Engineer: What are we looking at, and how does the starting design sit on its target? The target is a molybdopterin synthase sulfur carrier subunit from a Phycisphaerae bacterium.
Target sequence: MAEDKLSCKVLFFAAAAEAVGEREQTITVGIGSTVADVFDHFASMHTALTSLQQTCAFAIDEKLVHIDTEVTDGCTMAVLPPVSGG
Starting minibinder, 67 residues: SREETRKWLERQFKNMEKFKKNIIRLAKEVKKSGSEELKKKLKKEVRIYRDLYKMNKKLLKNFLKEQ

The two are predicted to dock like this:
Amino acid sequence: MAEDKLSCKVLFFAAAAEAVGEREQTITVGIGSTVADVFDHFASMHTALTSLQQTCAFAIDEKLVHIDTEVTDGCTMAVLPPVSGG
Amino acid sequence: SREETRKWLERQFKNMEKFKKNIIRLAKEVKKSGSEELKKKLKKEVRIYRDLYKMNKKLLKNFLKEQ
């Protein structure tokens, strides 16, 4: 094995997509990385994303997960901020 | 927990109905005014709604399969 890394696709919805400027990004992280670690990576580059963390829900492979859930190689993580109705 | 997920999904679909109503209202404003600024806003709002709807439907489908 060349490296202890995994690849994760991250989908950003609504306000999260606006904060990042993209709807989809791919990230390489170390084995054992969590949803929180992946989110913090993007929040370090996009300050507006930081304020959304406590209100977002998260999914891996289309299932809702806790922020402490570990990501897996080739997974798709979704960042789902709340939608305001008005 | 499963009950927390159910409540979260219910809230998302309720909020999406409100979002859809706002899109319909915005579309009427675009039709009346022809504003390029409002057309751009409408396009963005429709894309956001579509992306959320697709994902929330997948989350619901997987939630129902698990039990």
């Amino acid at each position: 094995m060349a490296e202890d890394k995994l690849s994760c696709k991250v989908l950003f919805f609504a306000a999260a997509a606006e904060a990042v400027g993209e709807r989809e990004q791919t990230i390489t992280v170390g084995i054992g990385s969590t949803v929180a670690d992946v989110f913090d990576h993007f929040a370090s580059m996009h300050t507006a994303l930081t304020s959304l963390q406590q209100t977002c829900a998260f999914a891996i492979d289309e299932k809702l997960v806790h922020i402490d859930t570990e990501v897996t190689d080739g997974c798709t993580m979704a960042v789902l901020p709340p939608v305001s109705g008005g | 927990s499963r009950e927390e997920t159910r409540k979260w999904l219910e809230r998302q679909f309720k909020n999406m109905e409100k979002f859809k109503k706002n899109i319909i209202r915005l579309a009427k404003e675009v039709k009346k005014s022809g504003s390029e600024e409002l057309k751009k806003k409408l396009k963005k709002e429709v894309r956001i709604y579509r992306d959320l709807y697709k994902m929330n439907k997948k989350l619901l489908k997987n939630f129902l399969k698990e039990q």

Analyst: The binder lays two helices on the target. In helix 1, Trp8 covers target Ala57 and Leu64, while Asn15, Lys18, Phe19 and Asn22 line the C-terminal tail around Val83 and Gly85. In helix 2, Lys44 pairs with target Glu18, Asp51 with Arg23 and Lys58 with Glu62. Between them, Leu52 and Met55 rest on target Phe13, and Leu59 reaches Leu64. All of this is computed, structures and outcomes alike: the verdicts come from a model's scoring of the interface, not from measurement.

Engineer: Take D51V with M55W, both in helix 2. What do they replace?

Analyst: Asp51 touches target Phe13 and forms a salt bridge with Arg23; Met55 also lies on Phe13. The pair is predicted to diminish binding strongly, so the incumbent stays. The model finds no placement it trusts, so new contacts can't be read. Valine cannot pair with Arg23, which may contribute, but the two substitutions aren't separated.

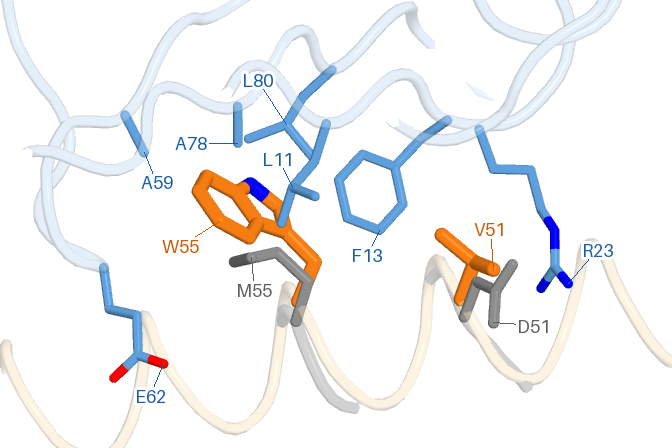
Close-up of M55W and D51V laid onto the earlier design's pose, old side chains gray, new ones orange, and target residues including Phe13, Arg23 and Glu62 blue. The close-ups each come from a single predicted structure, whose polar contacts are dashed; the description keeps to bonds found in a majority of the models.

Engineer: Next, on the same incumbent, R47S and N62K. Arg47 lies against target Arg23, despite the matching charge, and the Asn62 side chain hydrogen-bonds to the backbone of Glu62.

Analyst: Binding is predicted to diminish, and the design is set aside. Ser47 now hydrogen-bonds to Arg23, and Lys62 lies over target Glu62 and Lys63. One possible cost is placing a lysine beside Lys63, where the charges repel.

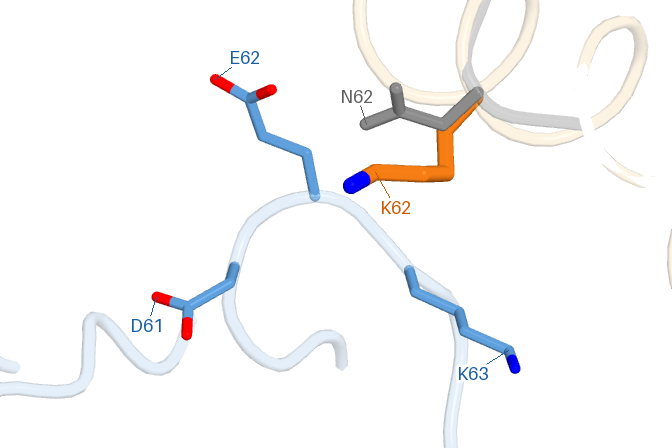
Close-up of N62K with target residues Asp61, Glu62 and Lys63.

Engineer: Four together now: K44R, I48L, D51G and E66Q. What is at stake?

Analyst: The Lys44 salt bridge with target Glu18, Ile48's contact with Ala14, Asp51's contacts with Phe13 and Arg23, and a faint touch of Glu66 on Lys63. The set is predicted to diminish binding strongly, and the incumbent holds. Again there is no reliable pose. Glycine has no side chain to meet Arg23, a plausible factor, though four changes at once hide the culprit.

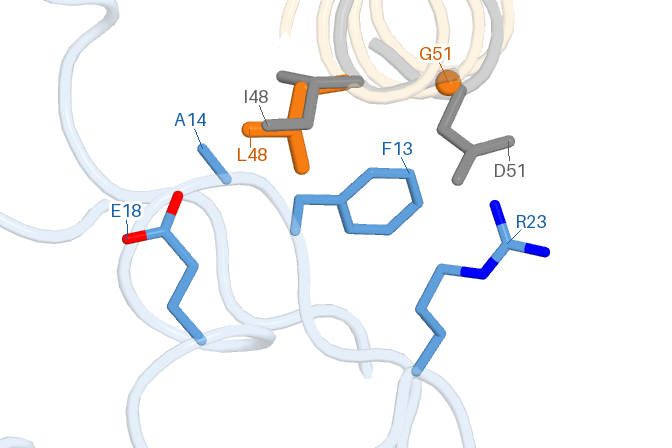
Close-up of I48L and D51G with target residues Phe13, Ala14, Glu18 and Arg23.

Engineer: And R47E, I48W, D51L? Those sit near target Arg23, Ala14 and Phe13.

Analyst: Arg47 and Asp51 both touch Arg23, Asp51 through a salt bridge as well, and Ile48 covers Ala14. A strong loss of binding is predicted, so nothing changes in the incumbent. The model cannot settle the complex. Tryptophan may be too bulky beside small Ala14, but the blame can't be assigned.

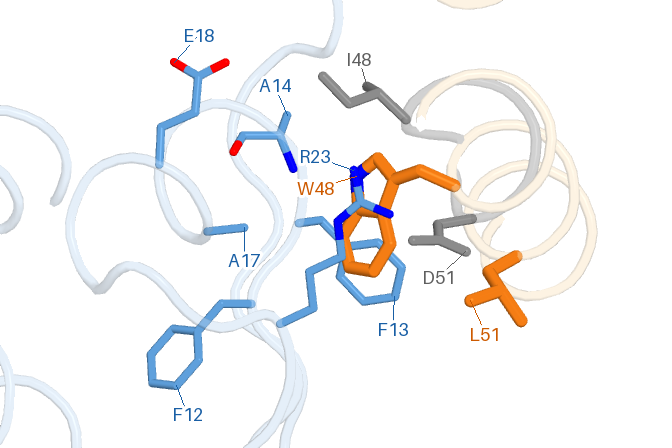
Close-up of I48W and D51L with target residues including Phe13, Ala14, Glu18 and Arg23.

Engineer: Consider L52F and E66D. Leu52 sits on target Phe13 and Val83; Glu66 only grazes Lys63.

Analyst: Predicted binding is essentially unchanged, and the design is not adopted. Phe52 spreads over Phe13, Ala14, Pro81 and Val83, and Asp66 forms a salt bridge with Lys63. Meanwhile Asn15 loses its hydrogen bond to the Val83 backbone, which may offset those gains.

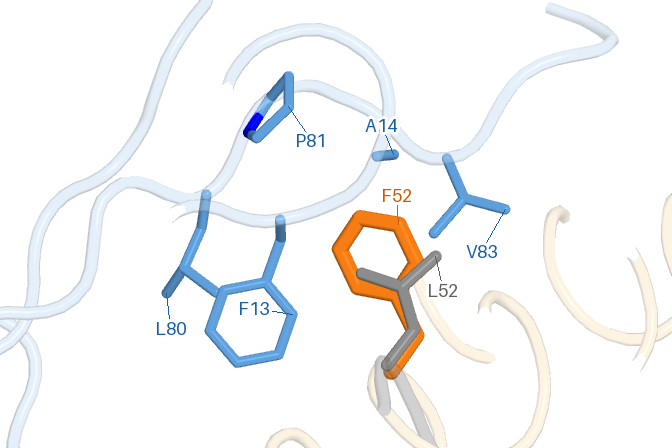
Close-up of L52F with target residues including Phe13, Ala14, Pro81 and Val83.

Engineer: What about K18W, F19M, K44L and E66R on that incumbent?

Analyst: Lys18 touches target Gly85, Phe19 touches Val83, Lys44 pairs with Glu18, and Glu66 grazes Lys63. Binding is predicted to stay about level, so the incumbent remains. Trp18 covers Gly85 and Gly86 and hydrogen-bonds to the Gly85 backbone; Met19 keeps Val83. Leu44 has little hold on Glu18, and Arg66 has no steady partner. The tryptophan's added surface may compensate for the lost salt bridge.

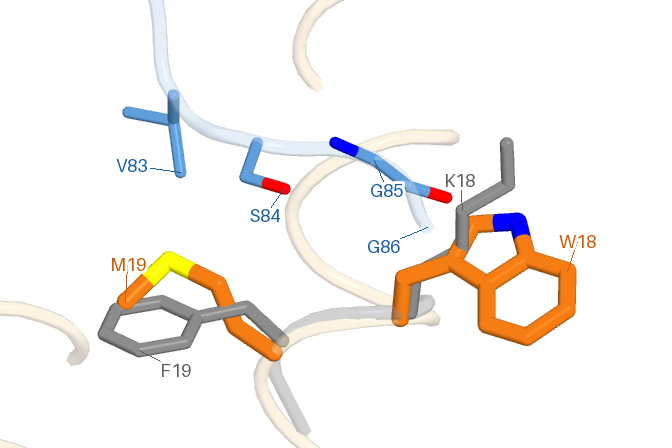
Close-up of K18W and F19M with target residues Val83, Ser84, Gly85 and Gly86.

Engineer: Then N22D and I48M. Asn22's side chain hydrogen-bonds to the Gly85 backbone, and Ile48 rests on Ala14.

Analyst: This design is predicted to diminish binding and is dropped. Asp22 has no steady target contact. Met48 reaches both Ala14 and Glu18, yet the unchanged Lys44 loses its salt bridge with Glu18. Those two lost polar contacts probably outweigh the methionine's extra reach.

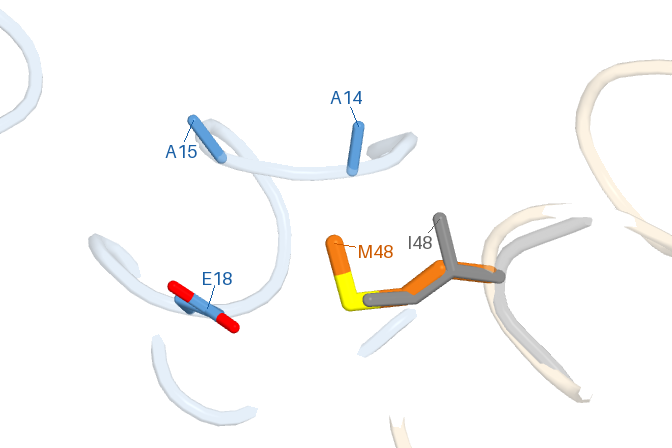
Close-up of I48M with target residues Ala14, Ala15 and Glu18.

Engineer: M55K and K58Y are a turn apart in helix 2. What do they displace?

Analyst: A methionine on target Phe13, and a lysine in a salt bridge with Glu62. The pair is predicted to diminish binding strongly, and the incumbent stands. No dependable pose emerges. A charged lysine suits greasy Phe13 poorly, which may matter, but K58Y also removes a charge pair.

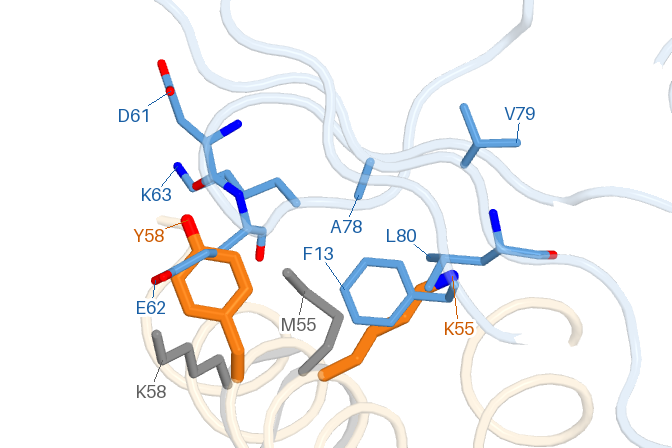
Close-up of M55K and K58Y laid onto the earlier design's pose, with target residues including Phe13, Glu62 and Leu80.

Engineer: Now T5W, E45K and L59I. Thr5 hardly meets target Leu64, Glu45 has no steady contact, and Leu59 covers Glu62, Lys63 and Leu64.

Analyst: The trio is predicted to boost binding and becomes the incumbent. Trp5 spreads over Leu64, Val65 and His66; Ile59 touches Ala59, Glu62 and Leu64; Lys45 only brushes Gly86. Met55, though unchanged, gains Glu62 and Ala78. The broad aromatic at position 5 is a likely contributor, not a proven one.

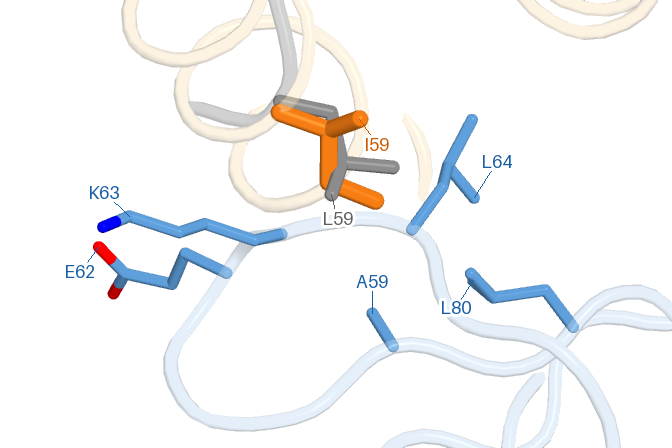
Close-up of L59I with target residues including Ala59, Glu62 and Leu64.

Engineer: On that new incumbent, M16L, F19L, N22Y and I48D. Met16 and Phe19 touch target Val83, Asn22 hydrogen-bonds to the Gly85 backbone, and Ile48 covers Ala14.

Analyst: Binding is predicted to improve again, and all four substitutions are kept. Leu16 holds Val83, Leu19 shifts to Gly85, and Tyr22 lies on Gly86. Asp48 still meets Ala14, despite sitting near like-charged Glu18. Asp51 loses its salt bridge with Arg23, while Leu9, Gln12 and Met55 pick up contacts with Leu64, Val83 and Leu80. The wider nonpolar contact may explain the gain.

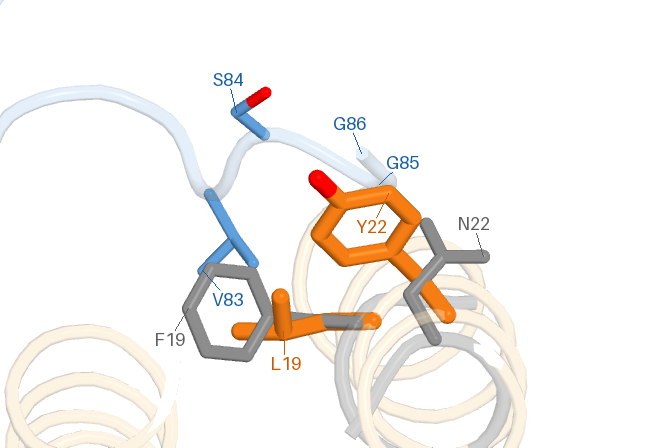
Close-up of F19L and N22Y with target residues Val83, Ser84, Gly85 and Gly86.

Engineer: Try N15A, M55Y and E66D there.

Analyst: Asn15 touches Val83 and hydrogen-bonds to its backbone, Met55 spans Phe13, Glu62 and Leu80, and Glu66 grazes Lys63. Predicted binding barely moves, so the incumbent is retained. Tyr55 keeps those three contacts, adds Ala78 and hydrogen-bonds to the Glu62 backbone; Asp66 pairs with Lys63. Ala15 keeps only Val83 packing, and contacts from Leu9 and Ile59 slip away. Gains and losses seem to balance.

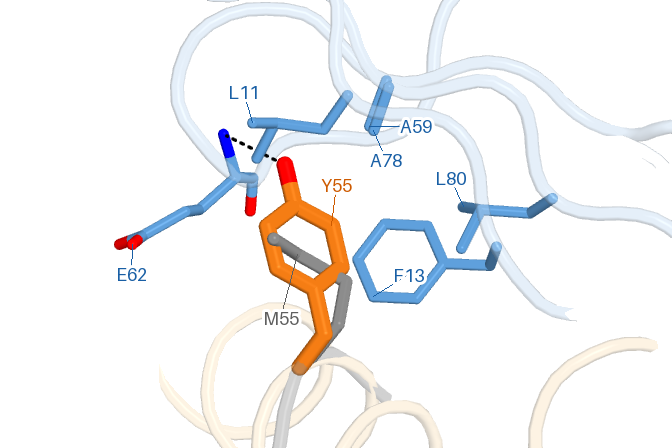
Close-up of M55Y with target residues including Phe13, Glu62, Ala78 and Leu80.

Engineer: N56S and K65R look peripheral: Asn56 just reaches target Val83, and Lys65 has no steady contact.

Analyst: Even so, they are predicted to boost binding, and the pair joins the incumbent. Neither Ser56 nor Arg65 makes a steady target contact. Elsewhere Leu19 regains Val83 and Tyr22 adds Gly85, while Leu9 loses Leu64 and Gln12 loses Val83. The contacts do not clearly explain the improvement.

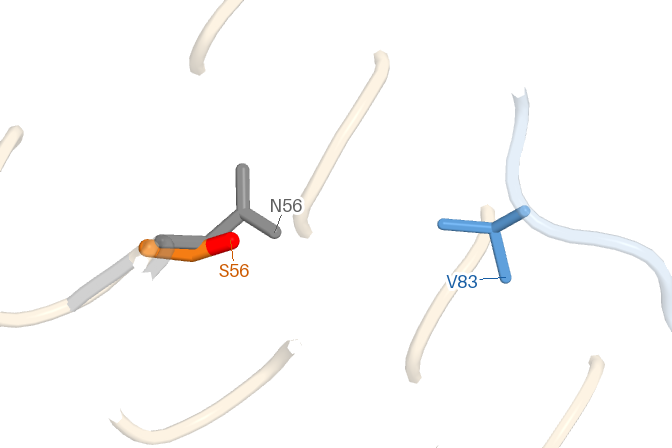
Close-up of N56S with target residue Val83.

Engineer: With those in place, E4D and K58Y. Glu4 brushes His66; Lys58 pairs with Glu62.

Analyst: Binding is predicted to hold about steady, and the incumbent is unchanged. Asp4 has no steady contact. Tyr58 still lies against Glu62 but gives up the salt bridge, so its aromatic surface may make up for the lost charge pair here.

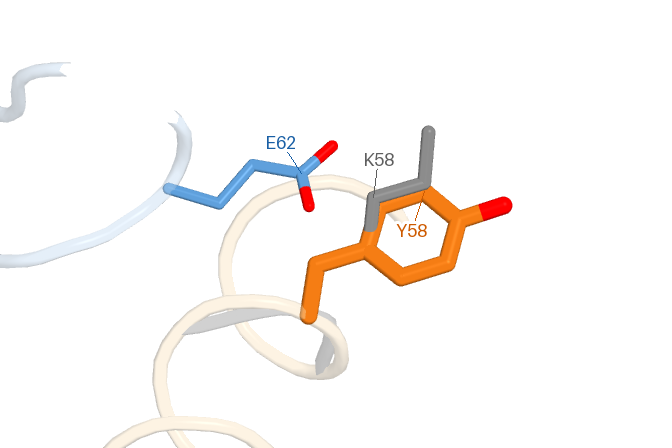
Close-up of K58Y with target residue Glu62.

Engineer: L52F returns, this time with M55D. Leu52 rests on target Phe13, and Met55 on Phe13 and Glu62.

Analyst: The pair is predicted to diminish binding strongly; the incumbent stays. No pose is trustworthy. L52F was roughly neutral in other company, so suspicion falls on Asp55, which puts a negative charge near Glu62 and against greasy Phe13. The background differs, so that remains an inference.

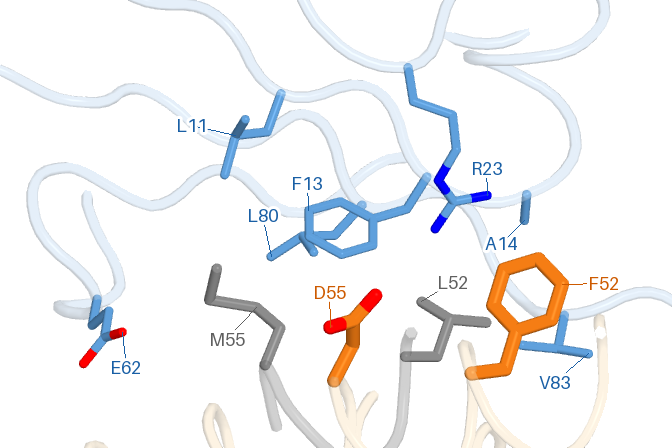
Close-up of M55D and L52F with target residues including Phe13, Glu62 and Leu80.

Engineer: How about W5L, Y22F, D48E and M55K?

Analyst: Trp5 covers Leu64, Val65 and His66; Tyr22 covers Gly85 and Gly86; Asp48 sits on Ala14 near Glu18; Met55 touches Phe13 and Glu62. A large drop in binding is predicted, and the incumbent survives. The model offers no firm placement. Lys55 again sets a charge against Phe13, a reasonable suspect among four.

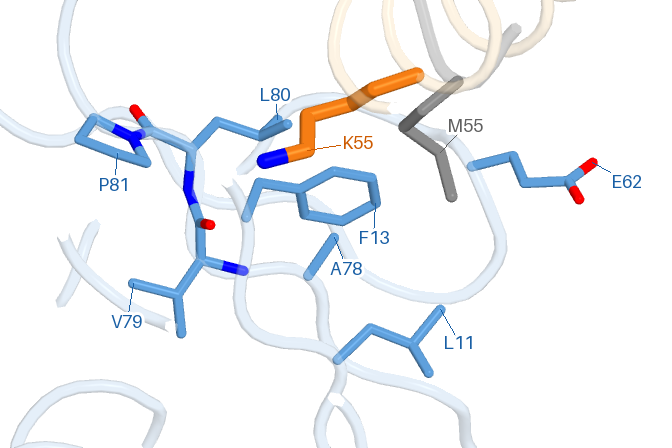
Close-up of M55K laid onto the earlier design's pose, with target residues including Phe13, Glu62 and Leu80.

Engineer: And W5Y, Y22N, M55L and I59R, against that same incumbent?

Analyst: The first three replace the contacts just described, and Ile59 touches Ala59, Glu62 and Leu64. Binding is predicted to diminish strongly, so the set is rejected. No credible pose results. Arg59 would bring charge to a largely nonpolar patch, which may hurt, but nothing isolates it.

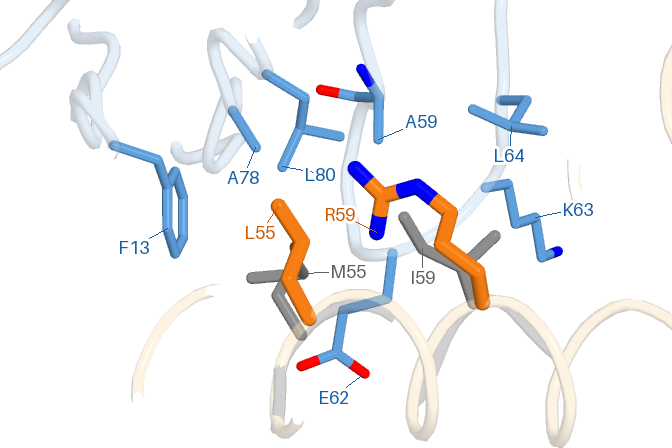
Close-up of I59R and M55L laid onto the earlier design's pose, with target residues including Phe13, Ala59, Glu62 and Leu64.

Engineer: Where does that leave the overall best?

Analyst: It is the design that took in N56S and K65R, on top of the two earlier accepted sets. It is predicted to bind far better than the start, with a confident modelled interface. Asp51's salt bridge with Arg23 is present, and Glu66 now pairs with Lys63.
Final sequence: SREEWRKWLERQFKNLEKLKKYIIRLAKEVKKSGSEELKKKLKKKVRDYRDLYKMSKKILKNFLREQ

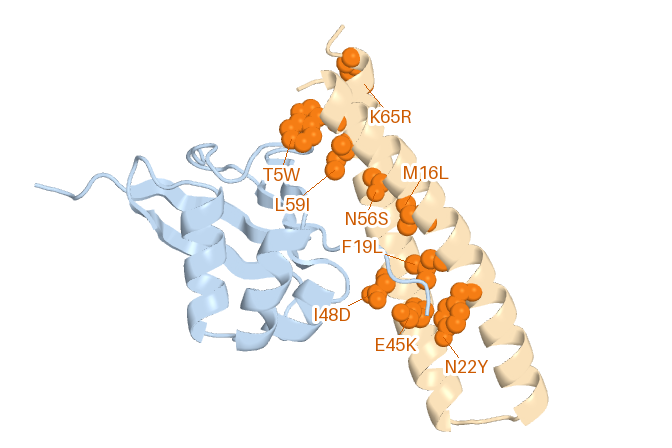
The whole final complex, target pale blue and binder pale orange, with side chains that differ from the start shown as orange spheres.

Engineer: So what does this target want from a binder?

Analyst: The predictions favor a nonpolar core flanked by matched charges. Position 55 faces target Phe13 and wants an uncharged side chain with reach: methionine serves, tyrosine is tolerated, and every set with lysine or aspartate there fares far worse. Position 52 accepts leucine or phenylalanine. Position 59 suits isoleucine, against Ala59 and Leu64.

At the edges, tryptophan at 5 covers Leu64 to His66, and tyrosine at 22 covers the tail glycines; both arrived in improving sets, so their separate worth is unproven. Leucines at 16 and 19 suit Val83. Keep Asp51 opposite Arg23: every set replacing it with a nonpolar residue or glycine fares far worse, though always alongside other changes, and one improving set loses that salt bridge while keeping the aspartate. Lysines at 44 and 58 match Glu18 and Glu62, but each charge pair can be lost without clear harm in some combinations. At 48, aspartate sits in the best design despite nearby Glu18, so a charge clash alone is not a veto.

Avoid charges against Phe13, and be wary of adding positive charge beside Lys63. Treat all of this as guidance from predictions; whether any of these designs really binds is unknown.